Antibody design against a Propionibacteriaceae acyl carrier protein

Target sequence: MASTEEIRVDLAEIVNDVAGVAAEDVQLDKSFVDDLGVDSLSMVEIIYACEDKFGVSIPDEDSKNLKTVGDAVAYIERAQA

Starting Fv, numbered sequentially along each chain: VH: QVQLVQSGAEVKKPGSSVKVSCKASGGSISDYLISWVRQAPGQGLEWMGWIIAKHGKKNYAQKFQGRVIITADESSNTAYMELNSLKSEDTAVYYCAKTGPYGSFFGGGSKGKFEMIWGQGTMVTVSS VL: DIVLTQTPLSLPVSLGDQASISCRSSQSLLHSNGNTYLHWYLQKPGQSPKLLIYKVSNRASGVPDRFSGSGSGTDFTLKISRVEAEDLGVYFCSQVNDDLQLTFGAGTKLELK

Folding the sequences together gives this model.
């Protein structure tokens, strides 16, 4: 489906929309919590938006392991394959 | 405009169960978070739990864990709250409320406004 | 669990008065991203609650500018600059914590003297 960079760009827009983080700051090596300041409420909304946008399932047990932007992008790539 | 219409009042005996419905019109329930809140006569508001219908993600207040079951049926556009092992203390008006779509479930997000629509409430009376 | 304590429990006013309602939390409501999910509601007699203020100070759609919210950390205030008859009822505060659990204050009844 989408390339790594296409997924990252779409994810960055979601993070900007939900949590107010500048889209250019949403890079693969950044932690949602520690680097980008995303809180748990925003993470729930980000996960929901990702499932809708990318047509994937991200159960709670998997979402706990998505610490960085790169983790989320890799998960979405695998789930779309 | 989205509206929430709840099922009618119920009278129940202690030890029984009640299932209250909350039907959305004017939009799909799938895009929203549905919260359940109750209010005993003359008392304040008490949160029971919420569900995000599309993915079944839910959370319950600790007080109700084990007694409450919150579900959603996307095909009928209806959320449900079932409360088991009823006691007289469970006599209350039960409300559903919706928030969303994403970016506004809890008042988060930088771009969307936070909106909340409440159902009309369902009186549940538990008496012998 | 986070407890929200509202004061006063009853606030008698005359129309045109300024009113101030306090909500104090048992712990800081500041989240890691700087947000505070402290909301205010009005419930008029015989009606469902309605959202007034979200995230401390943001007025919900259709809420007049005579309502304002302020505060941080553990101490929050709802103010009504000039009370009108349609403002009478019970005001509740609520919060959402990091575990996505919600709690409400016990309410403040705004009523005529």
């Amino acid at each position: 489906m989408a390339s790594t960079e296409e997924i990252r760009v779409d994810l960055a827009e979601i993070v900007n929309d939900v949590a107010g983080v500048a889209a250019e700051d949403v890079q693969l090596d950044k932690s949602f919590v520690d680097d980008l300041g995303v809180d748990s409420l925003s993470m729930v909304e980000i996960i929901y938006a990702c499932e809708d946008k990318f047509g994937v399932s991200i159960p709670d047990e998997d979402s706990k392991n998505l610490k960085t932007v790169g983790d989320a992008v890799a998960y979405i790539e695998r789930a779309q394959a | 405009q989205v509206q929430l219409v709840q099922s009618g009042a119920e009278v129940k005996k202690p030890g029984s169960s009640v299932k209250v419905s909350c039907k959305a019109s004017g939009g799909s329930i799938s895009d929203y978070l549905i919260s359940w809140v109750r209010q005993a006569p003359g008392q304040g508001l008490e949160w029971m739990g919420w569900i995000i219908a599309k993915h079944g993600k839910k959370n319950y207040a600790q007080k109700f864990q084990g007694r409450v079951i919150i579900t959603a049926d996307e095909s009928s556009n209806t959320a449900y709250m079932e409360l088991n092992s009823l006691k007289s203390e469970d006599t209350a008006v039960y409300y559903c409320a919706k928030t969303g779509p994403y970016g506004s479930f809890f008042g988060g997000g930088s771009k969307g406004k936070f909106e909340m629509i409440w159902g009309q409430g369902t009186m549940v009376t538990v008496s012998s | 669990d986070i407890v929200l304590t509202q004061t006063p429990l009853s606030l008698p006013v005359s129309l045109g008065d300024q009113a101030s309602i306090s909500c104090r939390s048992s712990q800081s409501l500041l989240h890691s991203n700087g947000n505070t999910y402290l909301h205010w509601y009005l419930q008029k007699p015989g009606q469902s609650p309605k959202l007034l203020i979200y995230k401390v100070s943001n007025r919900a759609s259709g809420v007049p500018d005579r309502f304002s919210g302020s505060g941080s950390g553990t101490d929050f205030t709802l103010k009504i600059s000039r009370v009108e008859a349609e403002d009478l009822g019970v005001y509740f505060c609520s919060q959402v914590n990091d575990d996505l659990q919600l709690t409400f204050g016990a309410g403040t009844k705004l009523e005529l003297k």

All structures and changes in binding described here are computed predictions, and none has been checked by experiment.

1. The first mutant is VL Y37F, in CDR-L1. The tyrosine hydrogen-bonds to the target's Asp39 and rests against its Leu41. Predicted binding is essentially unchanged, so the starting design remains the incumbent, the best so far. Phenylalanine keeps the Leu41 contact but cannot make the hydrogen bond, which suggests that the hydroxyl is dispensable here.

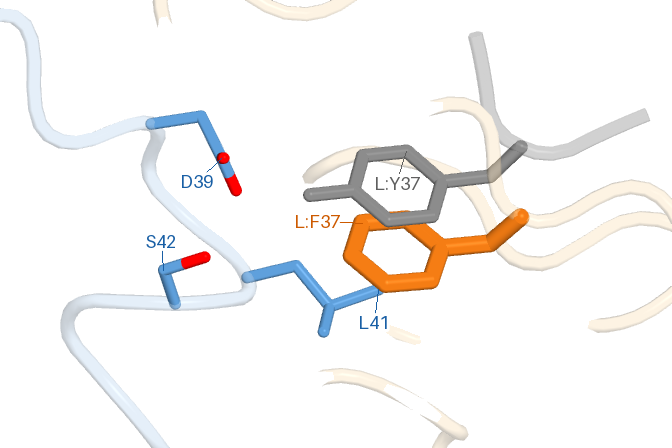
VL Y37F beside target Asp39, Leu41 and Ser42, with the old side chain in gray, the new one in orange and the target's residues in blue. In every panel, a dashed line is a polar contact in that particular model; the text counts only contacts that most of the models share.

2. VH D31I replaces a CDR-H1 aspartate that only grazes the target's Tyr48. Predicted binding stays about level, and the substitution is not kept. Isoleucine finds no lasting contact with the target, so its hydrophobic surface probably has nothing to contribute.

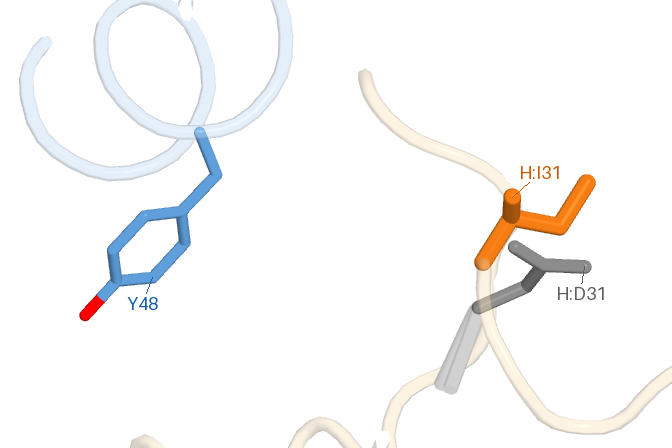
VH D31I near target Tyr48.

3. VL L100F alters a CDR-L3 leucine that lies against Leu41 and Val44 on a target helix. Predicted binding is greatly improved, and this mutant becomes the incumbent. Phenylalanine keeps both contacts and reaches target Ser40, while VH Phe106 now also meets Val44. The broader ring likely fills the space over this hydrophobic patch more completely.

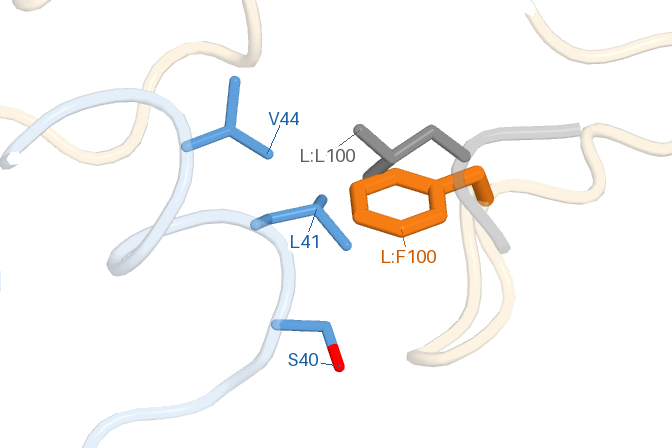
VL L100F with target Ser40, Leu41 and Val44.

4. VH S110R lies in CDR-H3, where the serine hydrogen-bonds to the backbone of target Asp17. The result is reduced predicted binding. Arginine keeps a backbone hydrogen bond and leans on target Asp17 and Gly20, but forms no salt bridge. Contacts with target Gly37, Ser40 and Asp52 lapse elsewhere, so accommodating the long side chain may disturb other loops.

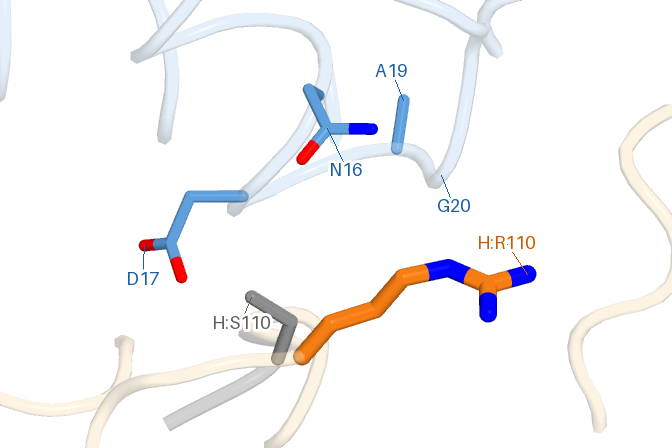
VH S110R with target Asn16, Asp17, Ala19 and Gly20.

5. VH G108L adds a side chain to a CDR-H3 glycine that lightly brushes target Val18 and Glu45. Predicted binding is reduced. Leucine touches both, along with target Leu41 and Ser42, but VH Tyr102 loses its contact with target Asp52 and VL Asp98 no longer packs against target Ser40. The loop may need glycine's small size or flexibility; added contact need not mean a better fit.

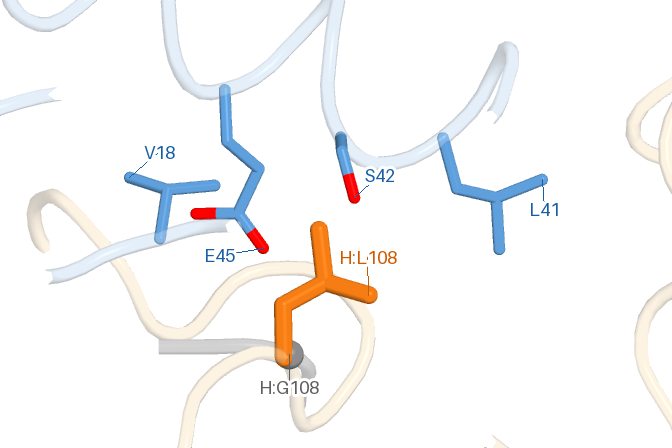
VH G108L among target Val18, Leu41, Ser42 and Glu45.

6. This mutant combines VH F106N with VL H31L/F100W. VH Phe106 covers target Leu41, Val44 and Glu45, and its backbone hydrogen-bonds to Glu45. VL His31 hydrogen-bonds to target Asp39, and VL Phe100 lies over target Ser40, Leu41 and Val44. Predicted binding is sharply reduced, and no reliable complex emerges. Changing both rings on the hydrophobic patch is a plausible cause, but the substitutions cannot be separated here.

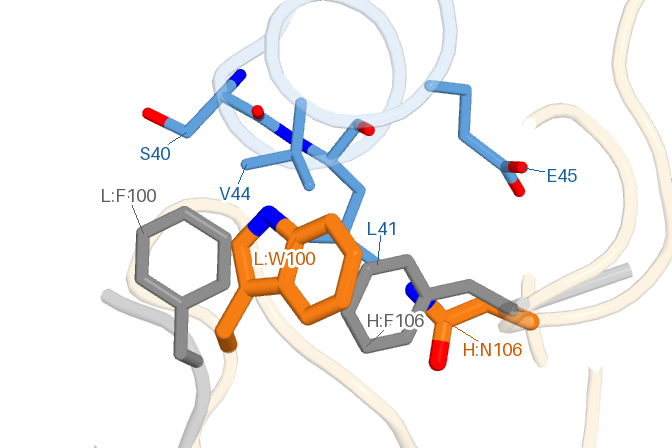
VL F100W and VH F106N, laid onto the incumbent's pose, with target Ser40, Leu41, Val44 and Glu45.

7. Next comes VH K57H/K111H with VL V96Q. In CDR-H2, VH Lys57 touches target Val44 and forms a salt bridge with target Asp60. VH Lys111 skims target Asp17, and VL Val96 contacts target Leu41. Together the substitutions reduce predicted binding. VH His57 hardly reaches Asp60, VH His111 remains marginal, and VL Gln96 still meets Leu41. Either the lost salt bridge or the polar amide beside a leucine could be responsible.

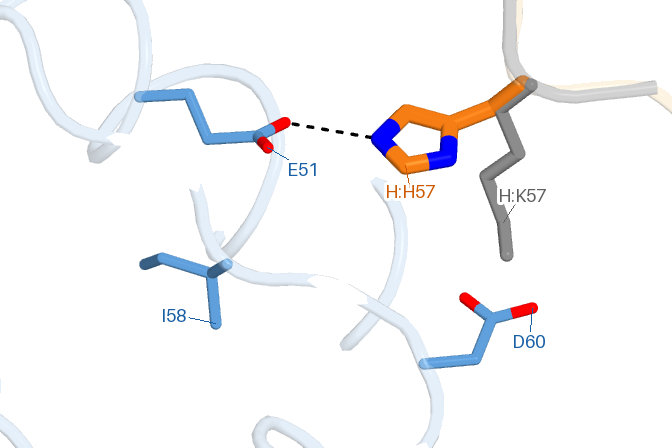
VH K57H with target Glu51, Ile58 and Asp60, the old binder laid onto the new pose.

8. VH F106N now appears alone, replacing the CDR-H3 ring that covers target Leu41, Val44 and Glu45. Predicted binding is severely reduced, with no dependable pose. A small polar amide is presumably a poor cover for this nonpolar surface. This substitution would suffice to explain mutant 6, leaving the effects of that mutant's VL substitutions unknown.

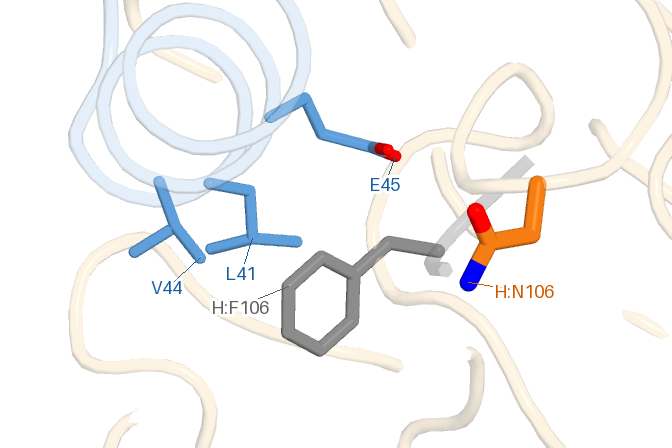
VH F106N, laid onto the incumbent's pose, with target Leu41, Val44 and Glu45.

9. VH Y102F/F106N/G108N changes CDR-H3 at the tyrosine lying against target Tyr48 and Asp52, the phenylalanine over target Leu41 and Val44, and the glycine near target Val18 and Glu45. Again predicted binding is greatly reduced and the binder cannot be placed with confidence. Since VH F106N does this alone, we learn only that its companions fail to rescue it.

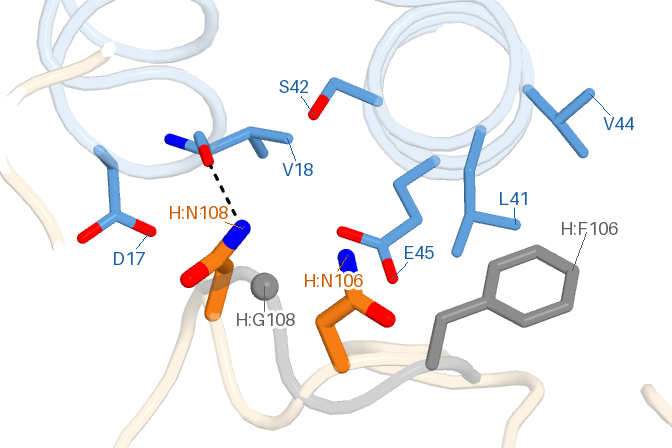
VH F106N/G108N with target Asp17, Val18, Leu41, Ser42, Val44 and Glu45.

10. VL F100Y adds a hydroxyl to the ring covering target Ser40, Leu41 and Val44. A large reduction in predicted binding follows, and the pose shifts. Tyrosine keeps Leu41 and hydrogen-bonds to target Ser42, but leaves Ser40 and Val44. Farther away, VH Ile52 loses target Tyr48 and VH His55 loses target Glu51. The original arrangement probably has no room or polar partner for the hydroxyl.

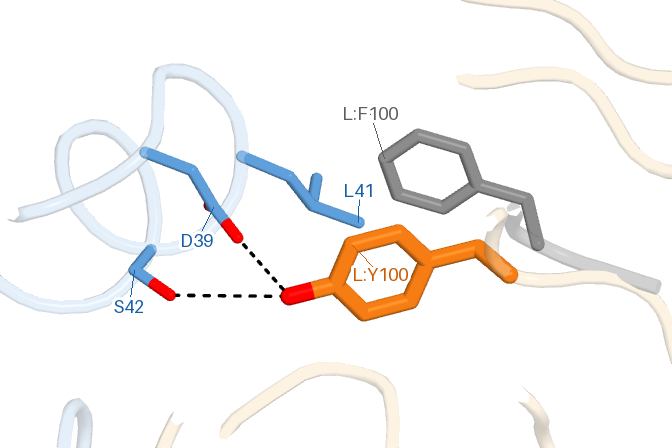
VL F100Y with target Asp39, Leu41 and Ser42, the old binder laid onto the new pose.

11. VH Y102R/S104G is paired with VL N33S. VH Tyr102 contacts target Tyr48 and Asp52, and the backbone of VH Ser104 hydrogen-bonds to target Glu45. VL Asn33 touches target Asp39 and hydrogen-bonds to target Gly37 and Ser42. Predicted binding is much reduced. VH Arg102 and VH Gly104 scarcely reach the target, while VL Ser33 meets target Ala19 and hydrogen-bonds to Asp39. VH Ile52 and VH Lys54 also leave Tyr48. Weakened packing around that tyrosine is a likely contributor, though no substitution is isolated.

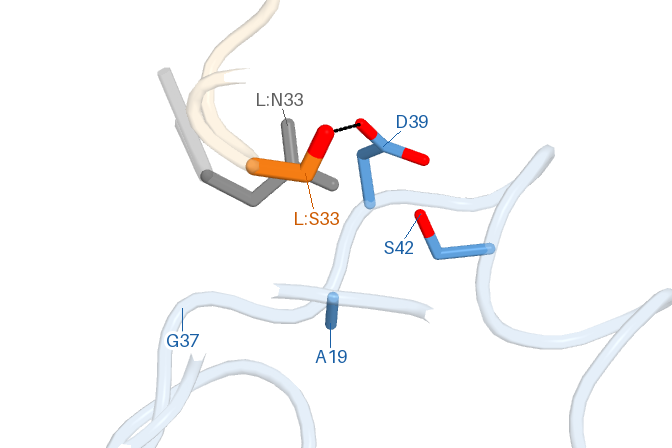
VL N33S with target Ala19, Gly37, Asp39 and Ser42.

12. VH F106V puts a small, branched hydrophobic residue in place of the ring over target Leu41, Val44 and Glu45. Predicted binding is drastically reduced, and the pose becomes uncertain. With valine faring like asparagine, hydrophobicity alone seems insufficient: the position probably needs phenylalanine's reach and flat shape.

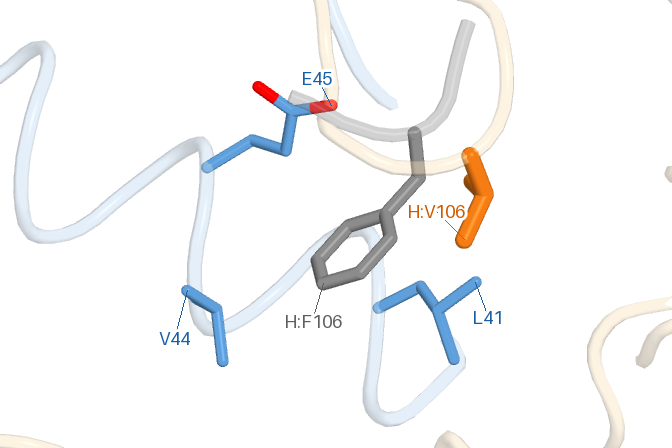
VH F106V, laid onto the incumbent's pose, with target Leu41, Val44 and Glu45.

13. VL D98L replaces a CDR-L3 aspartate that hydrogen-bonds to target Ser40 and sits close to target Asp39. Predicted binding is improved, making this the incumbent, with VL L100F retained. Leucine keeps the backbone hydrogen bond to Ser40 and packs against Asp39, whose hydrogen bond passes from VL His31 to VL Asn35. Relief of repulsion between neighboring carboxylates probably outweighs the lost side-chain hydrogen bonding.

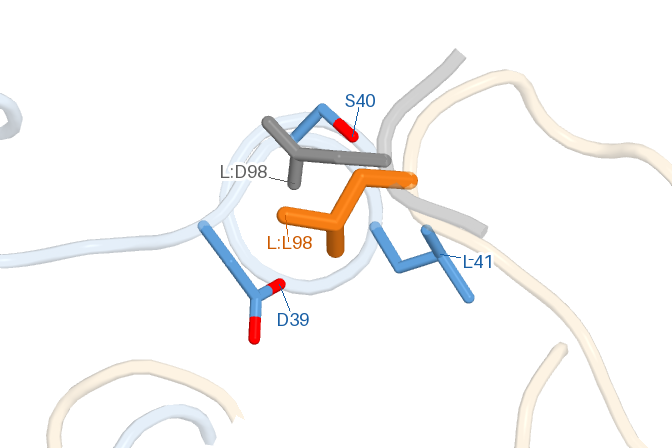
VL D98L with target Asp39, Ser40 and Leu41.

14. This mutant joins VH G103N to VL N33Q/V96I. VH Gly103 has only glancing contact with target Val18 and Glu45. VL Asn33 now hydrogen-bonds to the backbone of target Leu36 and Gly37, and VL Val96 touches target Leu41. The combination reduces predicted binding. VH Asn103 meets Val18, VL Gln33 keeps only the Leu36 bond, and VL Ile96 stays on Leu41. VH Ile52 loses target Tyr48, but hydrogen bonds appear elsewhere, so the contacts give no clear explanation.

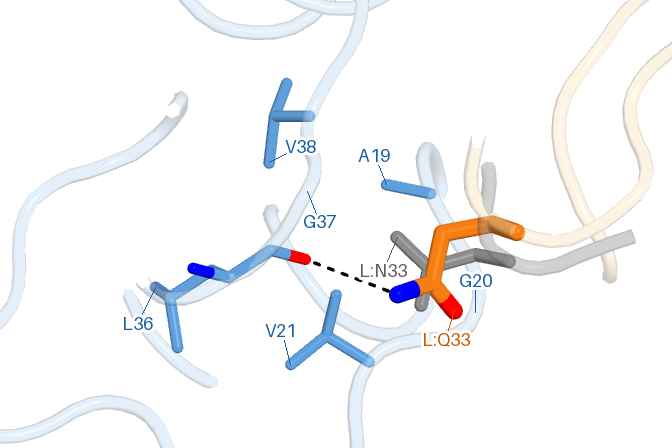
VL N33Q with target Ala19, Gly20, Val21, Leu36, Gly37 and Val38.

15. VH K54L/F105S is combined with VL Y37L. VH Lys54 lies along target Tyr48 and forms a salt bridge with target Glu51. VH Phe105 packs against target Glu45 and Tyr48, while VL Tyr37 touches target Leu41 and hydrogen-bonds to target Asp39 and Ser42. Predicted binding is heavily reduced, leaving no trustworthy pose. Removing a charge pair and two aromatic rings likely strips away too much support, though their shares are unknown.

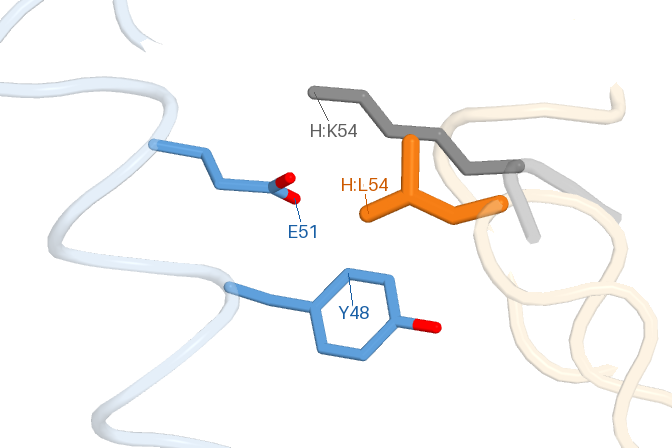
VH K54L, laid onto the incumbent's pose, with target Tyr48 and Glu51.

16. Here VH D31A accompanies VL N33Q/V96I. VH Asp31 has no stable target contact, VL Asn33 bonds to the backbone of target Leu36 and Gly37, and VL Val96 touches target Leu41. Predicted binding is improved, and all three substitutions enter the incumbent. VH Ala31 stays clear of the target, VL Gln33 keeps the Leu36 bond and reaches target Val21, and VL Ile96 remains on Leu41. VH Phe105 also gains target Val44. The same VL pair appears in mutant 14, so sparing VH Gly103, removing a negative charge near an acidic target, or both may explain the difference.

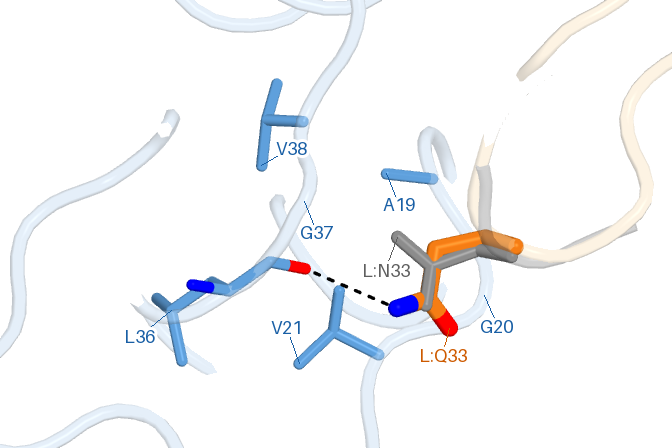
VL N33Q with target Ala19, Gly20, Val21, Leu36, Gly37 and Val38.

17. VH F105L replaces a CDR-H3 ring spanning target Val44, Glu45 and Tyr48. Predicted binding is reduced, so the incumbent stands. Leucine retains its packing and backbone hydrogen bond with Glu45 but loses Val44 and Tyr48, and VH Lys54 also slips off Tyr48. The smaller side chain apparently cannot bridge this stretch of helix.

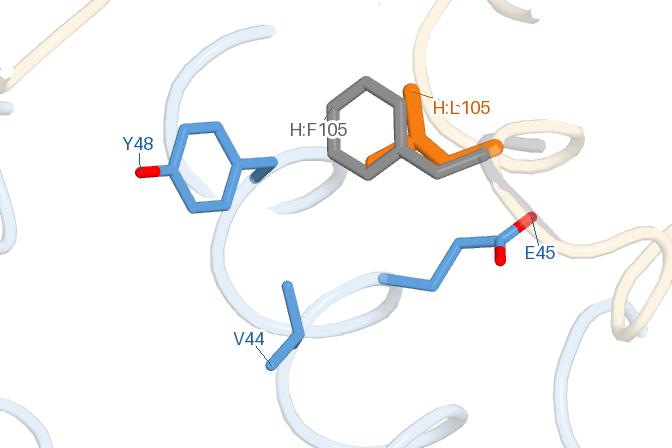
VH F105L with target Val44, Glu45 and Tyr48.

The best design is mutant 16, carrying VH D31A and VL N33Q/V96I/D98L/L100F. Its predicted binding is greatly improved over the start, and its interface is modelled with confidence.

Final sequence: VH: QVQLVQSGAEVKKPGSSVKVSCKASGGSISAYLISWVRQAPGQGLEWMGWIIAKHGKKNYAQKFQGRVIITADESSNTAYMELNSLKSEDTAVYYCAKTGPYGSFFGGGSKGKFEMIWGQGTMVTVSS VL: DIVLTQTPLSLPVSLGDQASISCRSSQSLLHSQGNTYLHWYLQKPGQSPKLLIYKVSNRASGVPDRFSGSGSGTDFTLKISRVEAEDLGVYFCSQINLDFQLTFGAGTKLELK

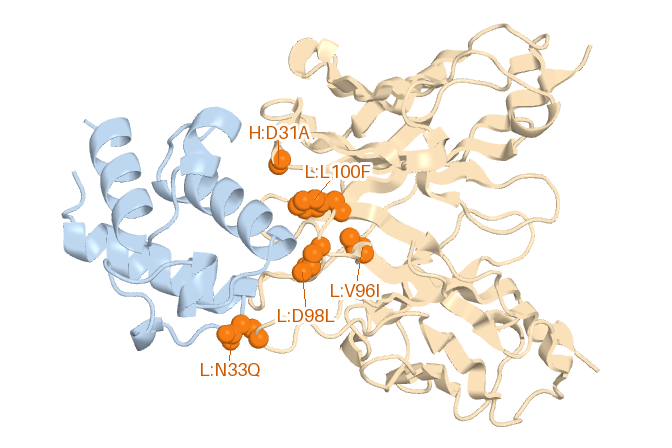
The final complex, with the target in pale blue, the binder in pale orange and the side chains that differ from the start as orange spheres.

For this target, the predictions chiefly favor aromatic cover of the helix bearing Leu41, Val44, Glu45 and Tyr48. Phenylalanine is preferred at VL 100, VH 105 and VH 106, with VL Ile96 beside target Leu41 and VH Ile52 and VH Tyr102 against target Tyr48. The CDR-H3 backbone supplies hydrogen bonds to target Glu45.

Around this core, the predictions favor uncharged neighbors for target Asp39, with leucine at VL 98 and hydrogen-bond donors in CDR-L1. VH Lys54 and VH Lys57 pair with target Glu51 and Asp60, although neither lysine is changed on its own.

The modelled results argue against smaller side chains at VH 105 or VH 106, a ring hydroxyl at VL 100, an acid at VL 98, and bulk at VH 108 or VH 110. A substitution that gains local contacts offers little if it unsettles the packing along the target's helix.